Side-chain swaps in a nanobody designed against RimO

The target is the MTTase N-terminal domain of ribosomal protein uS12 methylthiotransferase RimO from Frankia alni.

Target sequence: RRVALVTLGCSRNEVDSEELAGRLAAQGWELVADAADADAVLVNTCGFVDAAKKDSIDALLAADDLRAGDGEPAGAGPRAVVAVGCLAERYGNELAASLPEADAVLGFDAYPSIGEHLDAVLG

Starting nanobody, numbered sequentially along the chain: QLQLVESGGGLVQAGGSMRLSCAASGSSDFPYEGWHRQAPGKQRELVAAIIRTMPLYDDSVKGRFTISRDNTKNTVYLQMNSLKVEDTAVYYCAREKYSHGRKYSYWGQGTQVTVSS

Structure prediction before any mutation:
């Protein structure tokens, strides 16, 4: 299974994304650079400033726009969009309720088992 | 094609209130609907937005400004209370979406808000 990791905002998120990438690779996921080639898109969101909040939401919306349609074959685009990072941690319930484009909104406690969480979203 | 028409700007005393409206004509399937402002010599900055149903505010206006949407009129409002001289700017409404891997942004012409001390 393939995952594209989209990292927003700050140097902290870059470090967290490197950790997430390592965990995903160890858990059998193939990291791909292009979200259009992925089965799942993982957006590492940022909420430190209001511009980064908008950029994080834009990334989730952009990933959903690439989503494979019903009845389309595998490889026609991602089938899952998942939010992680500090915006997801801080606004989890509100973000999940308000943004159906995100299939899951996961907090920092999901990071050790991130691959299992992505498997569960893909079904 | 989407057209955005802003109204409600003008002159107001500090501490006062003003309501901006952004009426849209044309297709209305835009997940992002927002207000931005640009003060003289500064870059345009986000003021408030609705992303689907989630409101998002710049910290400088949180608690003073309220963004809302009337779906039946395809109109987004910005209620501005407790106005400060620092809120003086040209206010622009915007709608944005992604389609076929590209971001599309549509902007109104801008409306001047002037807060006098």
């Amino acid at each position: 299974r393939r995952v594209a990791l989209v990292t927003l905002g700050c140097s902290r998120n870059e470090v967290d994304s490197e950790e997430l990438a390592g965990r995903l690779a160890a858990q059998g996921w193939e990291l791909v650079a292009d979200a259009a080639d992925a089965d799942a898109v993982l957006v590492n969101t940022c909420g430190f400033v209001d511009a980064a909040k908008k950029d994080s939401i834009d990334a989730l919306l952009a990933a959903d726009d690439l989503r494979a349609g019903d009845g389309e074959p595998a490889g026609a685009g991602p089938r899952a969009v998942v939010a992680v990072g500090c915006l997801a941690e801080r606004y989890g319930n509100e973000l999940a309720a308000s943004l159906p484009e995100a299939d899951a909104v996961l907090g920092f406690d999901a990071y050790p088992s991130i691959g299992e969480h992505l498997d569960a979203v893909l079904g | 094609q989407l057209q955005l028409v802003e109204s409600g700007g003008g002159l107001v005393q500090a501490g006062g209130s003003m309501r901006l409206s952004c009426a849209a004509s044309g297709s209305s399937d835009f997940p992002y609907e927002g207000w931005h402002r640009q003060a003289p010599g500064k870059q345009r900055e986000l003021v408030a937005a609705i992303i689907r149903t989630m409101p998002l505010y710049d910290d400088s206006v949180k608690g003073r400004f309220t963004i809302s949407r009337d779906n039946t009129k395809n109109t987004v409002y910005l209620q501005m209370n407790s106005l400060k001289v620092e809120d003086t700017a040209v206010y622009y409404c915007a709608r944005e979406k992604y389609s076929h891997g590209r971001k599309y942004s549509y902007w109104g012409q801008g409306t001047q808000v002037t807060v006098s001390s």

All structures are computed, and each change in binding reflects how a prediction model scores that variant's interface, not a measurement.

The first step pairs M54R with Y57H in CDR2, and the variant is predicted to bind far more weakly. In the parent sequence, binder Met54 rests against target Ile57, Glu94, Leu95 and Ser98, while binder Tyr57 grazes target Asp50. The variant cannot be placed reliably. A charged arginine may suit this partly hydrophobic patch poorly, but the swaps are not tested separately. Neither is kept.

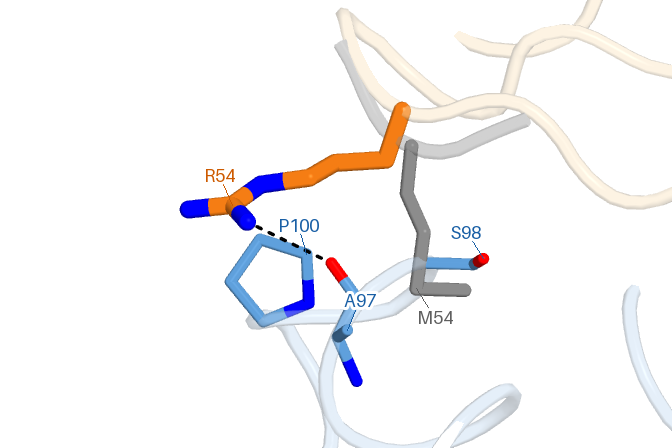
M54R near target Ala97, Ser98 and Pro100, with the old binder overlaid on the new pose; the old side chain is gray, the new one orange and target residues blue. Here and below, any dashes link polar atoms that lie close in one sampled model; the text follows the consensus of the predictions, so the two can differ.

With M54V alone, the modelled interaction gets weaker. The binding geometry is again uncertain, but the short, branched valine plausibly cannot follow methionine toward target Ile57 and Leu95. The binder retains Met54.

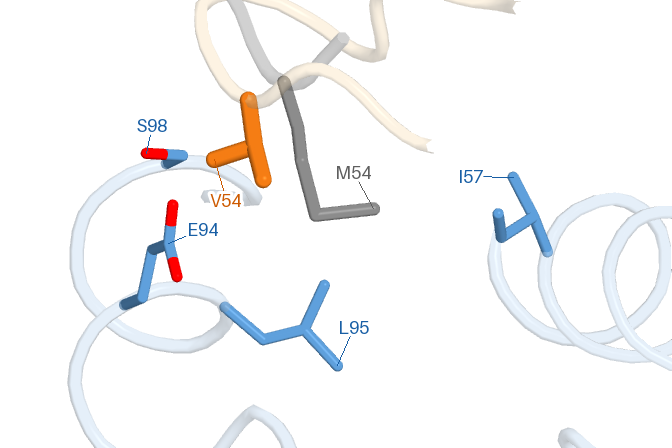
M54V with target Ile57, Glu94, Leu95 and Ser98.

K103N, in CDR3, gives a much poorer predicted binder. Binder Lys103 forms a salt bridge with target Asp58, despite lying near the positive target Lys54. The variant has no dependable placement, and a neutral asparagine cannot supply the charge pairing, which may explain the drop. The swap is discarded.

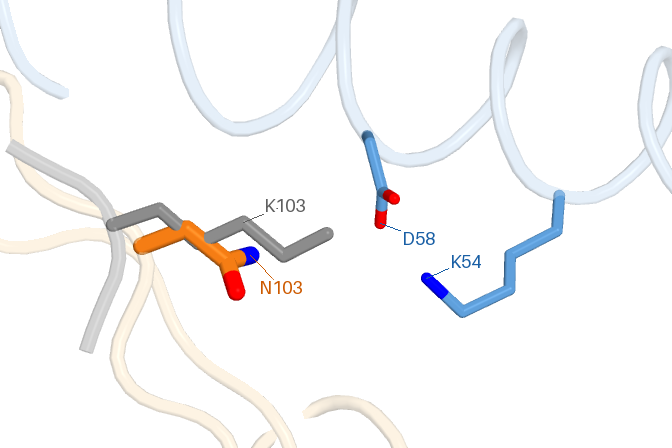
K103N with target Lys54 and Asp58.

The next step combines T53S and D58H in CDR2 and leaves predicted binding about the same. Serine preserves the threonine's hydrogen bond to target Ser98. Binder His58 touches and hydrogen bonds to target Asp50, replacing a close approach of negative charges. However, binder Tyr98 loses its packing with target Asp58, and binder Lys103 its salt bridge, so gains and losses may cancel. The parent sequence stands.

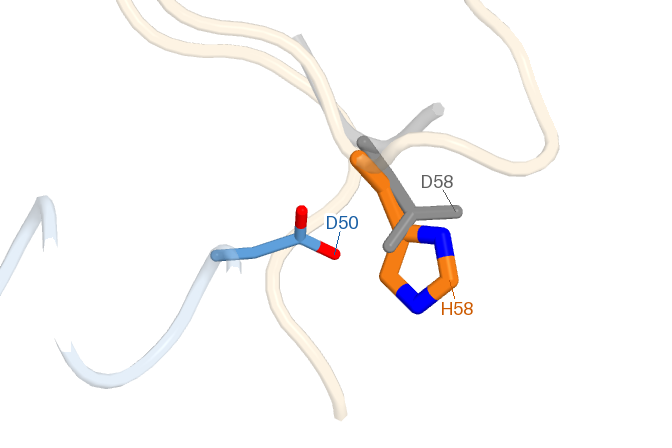
Binder swap D58H with target Asp50.

K103G is expected to hurt binding greatly. Glycine removes the side chain that pairs with target Asp58, and the model settles on no clear arrangement. Together with the asparagine result, this suggests that the lysine's charge and reach matter, and it stays.

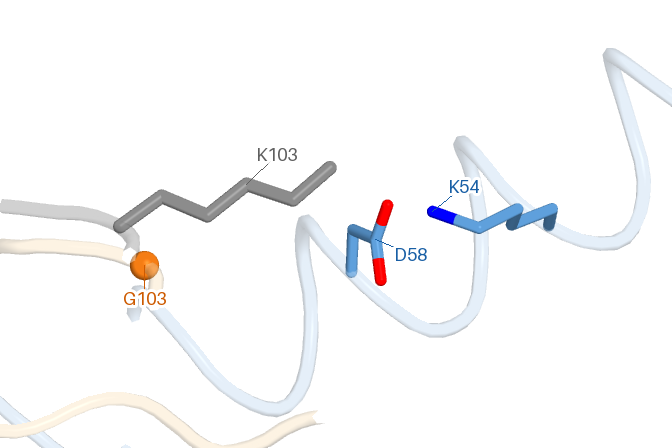
K103G with target Lys54 and Asp58.

Y32T in CDR1 and H100K in CDR3 together yield a variant predicted to bind more tightly. Binder Tyr32 lies against target Lys54, whereas the smaller threonine only brushes target Lys54, Asp58 and Leu61. Binder position 100 keeps its backbone hydrogen bond to target Asp65. In CDR2, Ile51 gains contact with target Lys54, while Leu56 and the Tyr57 backbone engage target Asp50. Binder Asp58 no longer sits close to that aspartate, and binder Tyr98 loses contact with target Asp58. Removing the bulky ring may let CDR2 settle closer, although neither swap can be credited alone. Both enter the parent sequence.

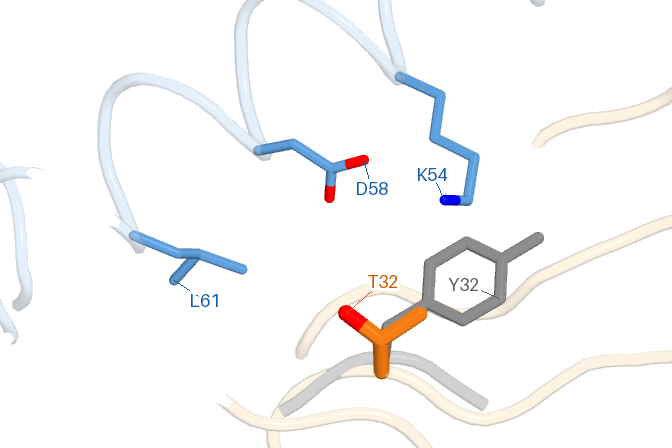
Y32T with target Lys54, Asp58 and Leu61.

E33M, in CDR1, is superior by the score and is carried forward. Neither the glutamate nor the methionine touches the target consistently, so the contacts do not explain the gain.

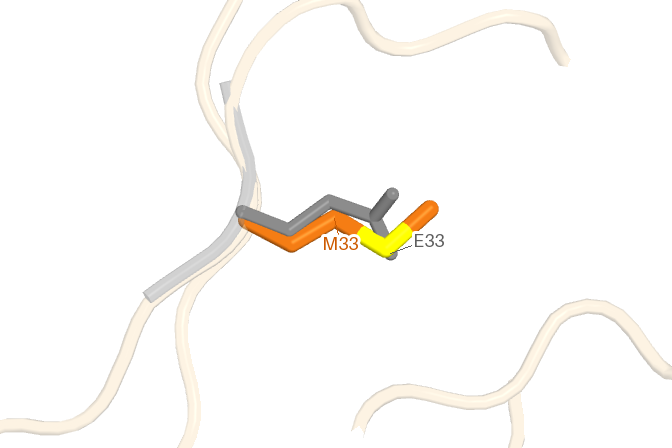
E33M, with no target residue near enough to be drawn.

Shortening a CDR3 side chain with E96D makes no appreciable difference to the score. Aspartate keeps both the salt bridge to target Lys54 and the proximity to negative target Asp58. Elsewhere, binder Arg52 gains packing with target Glu101 and binder Asp58 approaches the like-charged target Asp50, while binder Pro31, Ile51 and Thr53 lose contacts. Either acid appears to serve, and the binder keeps Glu96.

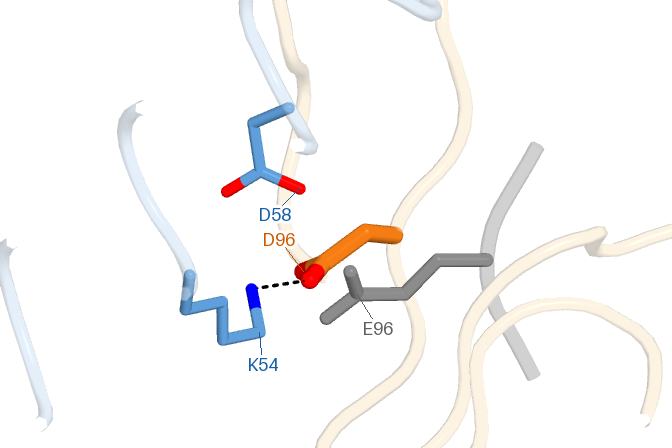
E96D with target Lys54 and Asp58.

With Y98F in CDR3, the modelled interaction gets stronger. The tyrosine lies along target Leu61, Ala62 and Asp65, and phenylalanine holds these contacts while also reaching target Asp58. Without the hydroxyl, the ring probably fits this partly nonpolar helix face more closely. The swap is adopted.

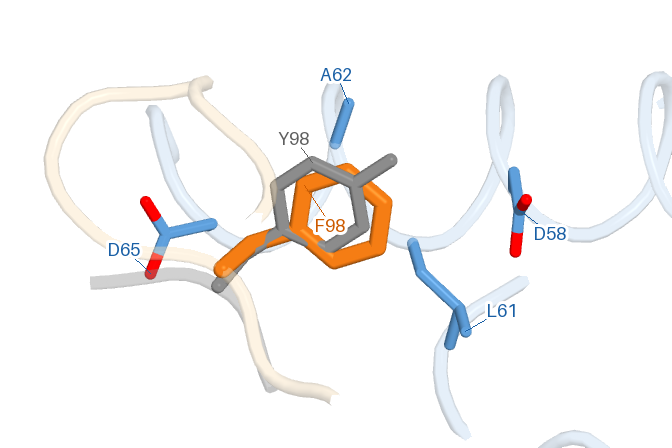
Y98F with target Asp58, Leu61, Ala62 and Asp65.

A step combining I51L and L56Q in CDR2 produces a poorer predicted binder. Binder position 51 stays on target Ile57 but trades target Lys54 for Ser98 and Leu99. Binder Leu56 lies across target Asp50, Lys53 and Lys54, whereas glutamine meets Ile57 instead. Binder Arg52 and Met54 find new partners, but target Asp50 loses its hydrogen bond to the binder's Tyr57 backbone and its salt bridge with framework Lys62. The loop seems to shift away from Asp50, through either swap or both, and neither is retained.

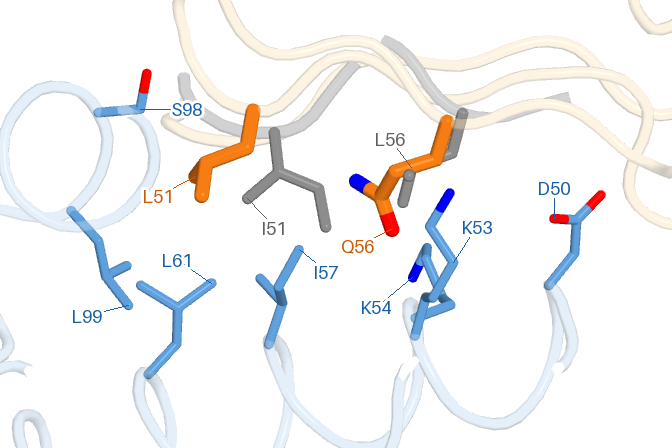
I51L and L56Q with target Asp50, Lys53, Lys54, Ile57, Leu61, Ser98 and Leu99.

The L56R variant is predicted to bind much more weakly. Arginine gives up the leucine's packing and only skims target Asp50, which again loses its bonds to binder Tyr57 and Lys62. Binder Ala49 also parts from target Lys54. A positive charge beside target Lys53 and Lys54 is probably unfavorable, and both replacements tried here are consistent with a need for nonpolar packing along those lysines. Leucine remains.

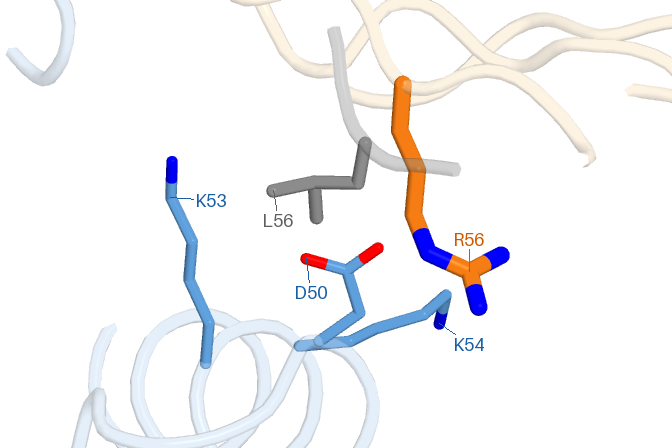
L56R with target Asp50, Lys53 and Lys54.

R52H, in CDR2, is expected to help slightly. The arginine's salt bridge with target Glu101 gives way to a hydrogen bond, and the histidine ring nestles against target Leu99 and Glu101. A closer fit to this loop may just outweigh the lost charge pair. His52 joins the parent sequence.

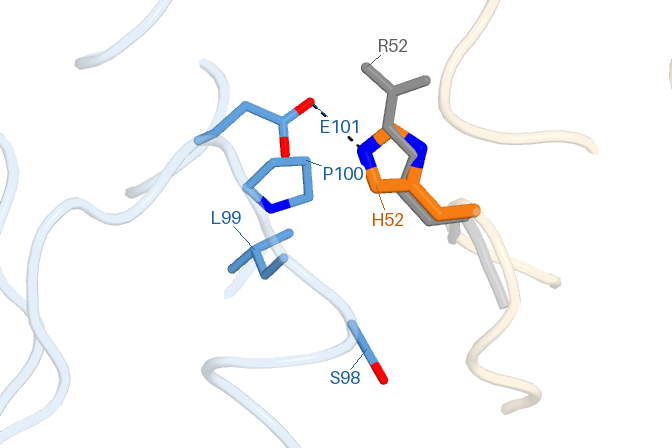
R52H with target Ser98, Leu99, Pro100 and Glu101.

M54L in CDR2 and S99E in CDR3 together leave the modelled interaction essentially unchanged. Binder Met54 sits against target Ile57 and Leu95, while leucine makes only light contact with target Ile57 and Ser98. At binder position 99, a backbone hydrogen bond to target Asp65 fades to a glancing contact. These losses do not explain the steady score, and the swaps are not carried forward.

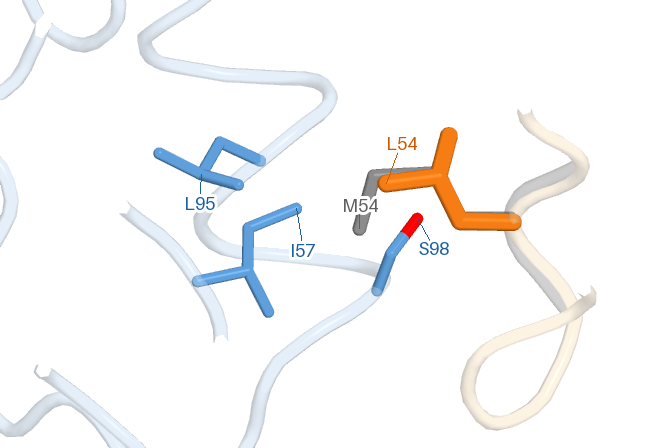
M54L with target Ile57, Leu95 and Ser98.

I51F, in CDR2, is inferior by the score. The ring keeps the isoleucine's contact with target Ile57 and adds target Lys54, but binder Ala49 loses that lysine. Binder Leu56 and Tyr57 lose their hold on target Asp50, which now bonds to the binder's Asp59 backbone and lies near its like-charged Asp58. The larger side chain may push the loop out of position, and isoleucine is kept.

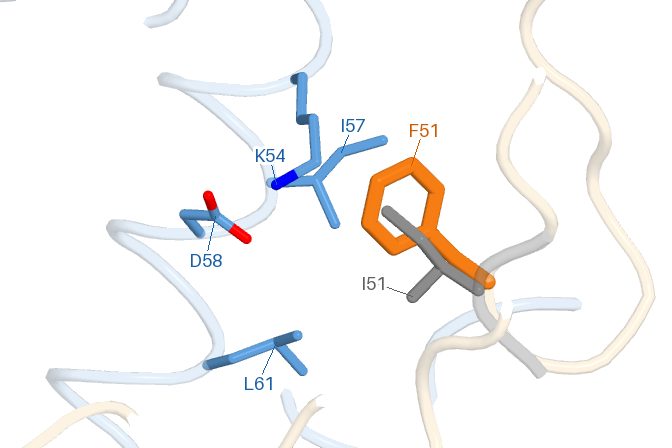
I51F with target Lys54, Ile57, Asp58 and Leu61.

The best design carries Y32T, E33M, R52H, Y98F and H100K. It is a far better predicted binder than the starting nanobody, and its interface is modelled with confidence.

Final sequence: QLQLVESGGGLVQAGGSMRLSCAASGSSDFPTMGWHRQAPGKQRELVAAIIHTMPLYDDSVKGRFTISRDNTKNTVYLQMNSLKVEDTAVYYCAREKFSKGRKYSYWGQGTQVTVSS

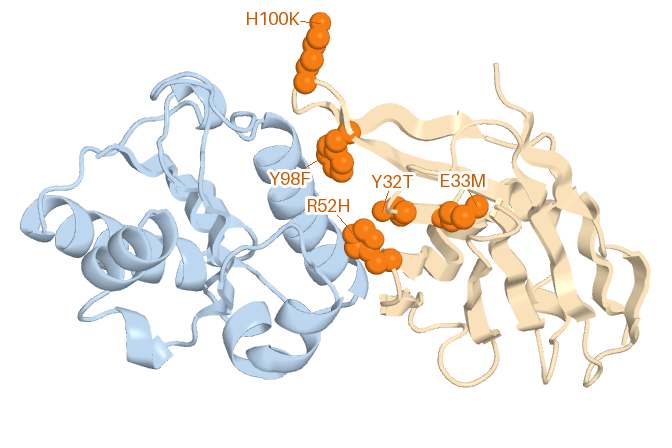
The whole final complex, with the target pale blue, the binder pale orange and side chains that differ from the start as orange spheres.

Against this target, the predictions favor a CDR3 that presents Phe98 to the helix face around target Leu61 and Ala62, with the backbone of binder residues 99 to 101 bonding to target Asp65. They also favor complementary charges: binder Lys103 for target Asp58, either acid at binder position 96 for target Lys54, and framework Lys62 for target Asp50.

In CDR2, the preferred side chains are largely nonpolar, with Ile51 and Met54 on target Ile57 and Leu56 along target Lys53 and Lys54. The binder's Tyr57 backbone holds target Asp50, and His52 has a slight edge over arginine beside target Glu101. Binder Thr32 and Lys100 are supported only as a pair, and Met33 without a clear structural reason. The predictions argue against replacing binder Lys103 with a small neutral residue, and against arginine at binder position 56, valine at 54 or phenylalanine at 51. Arginine at 54 and glutamine at 56 are also suspect, though each is tested only alongside another swap.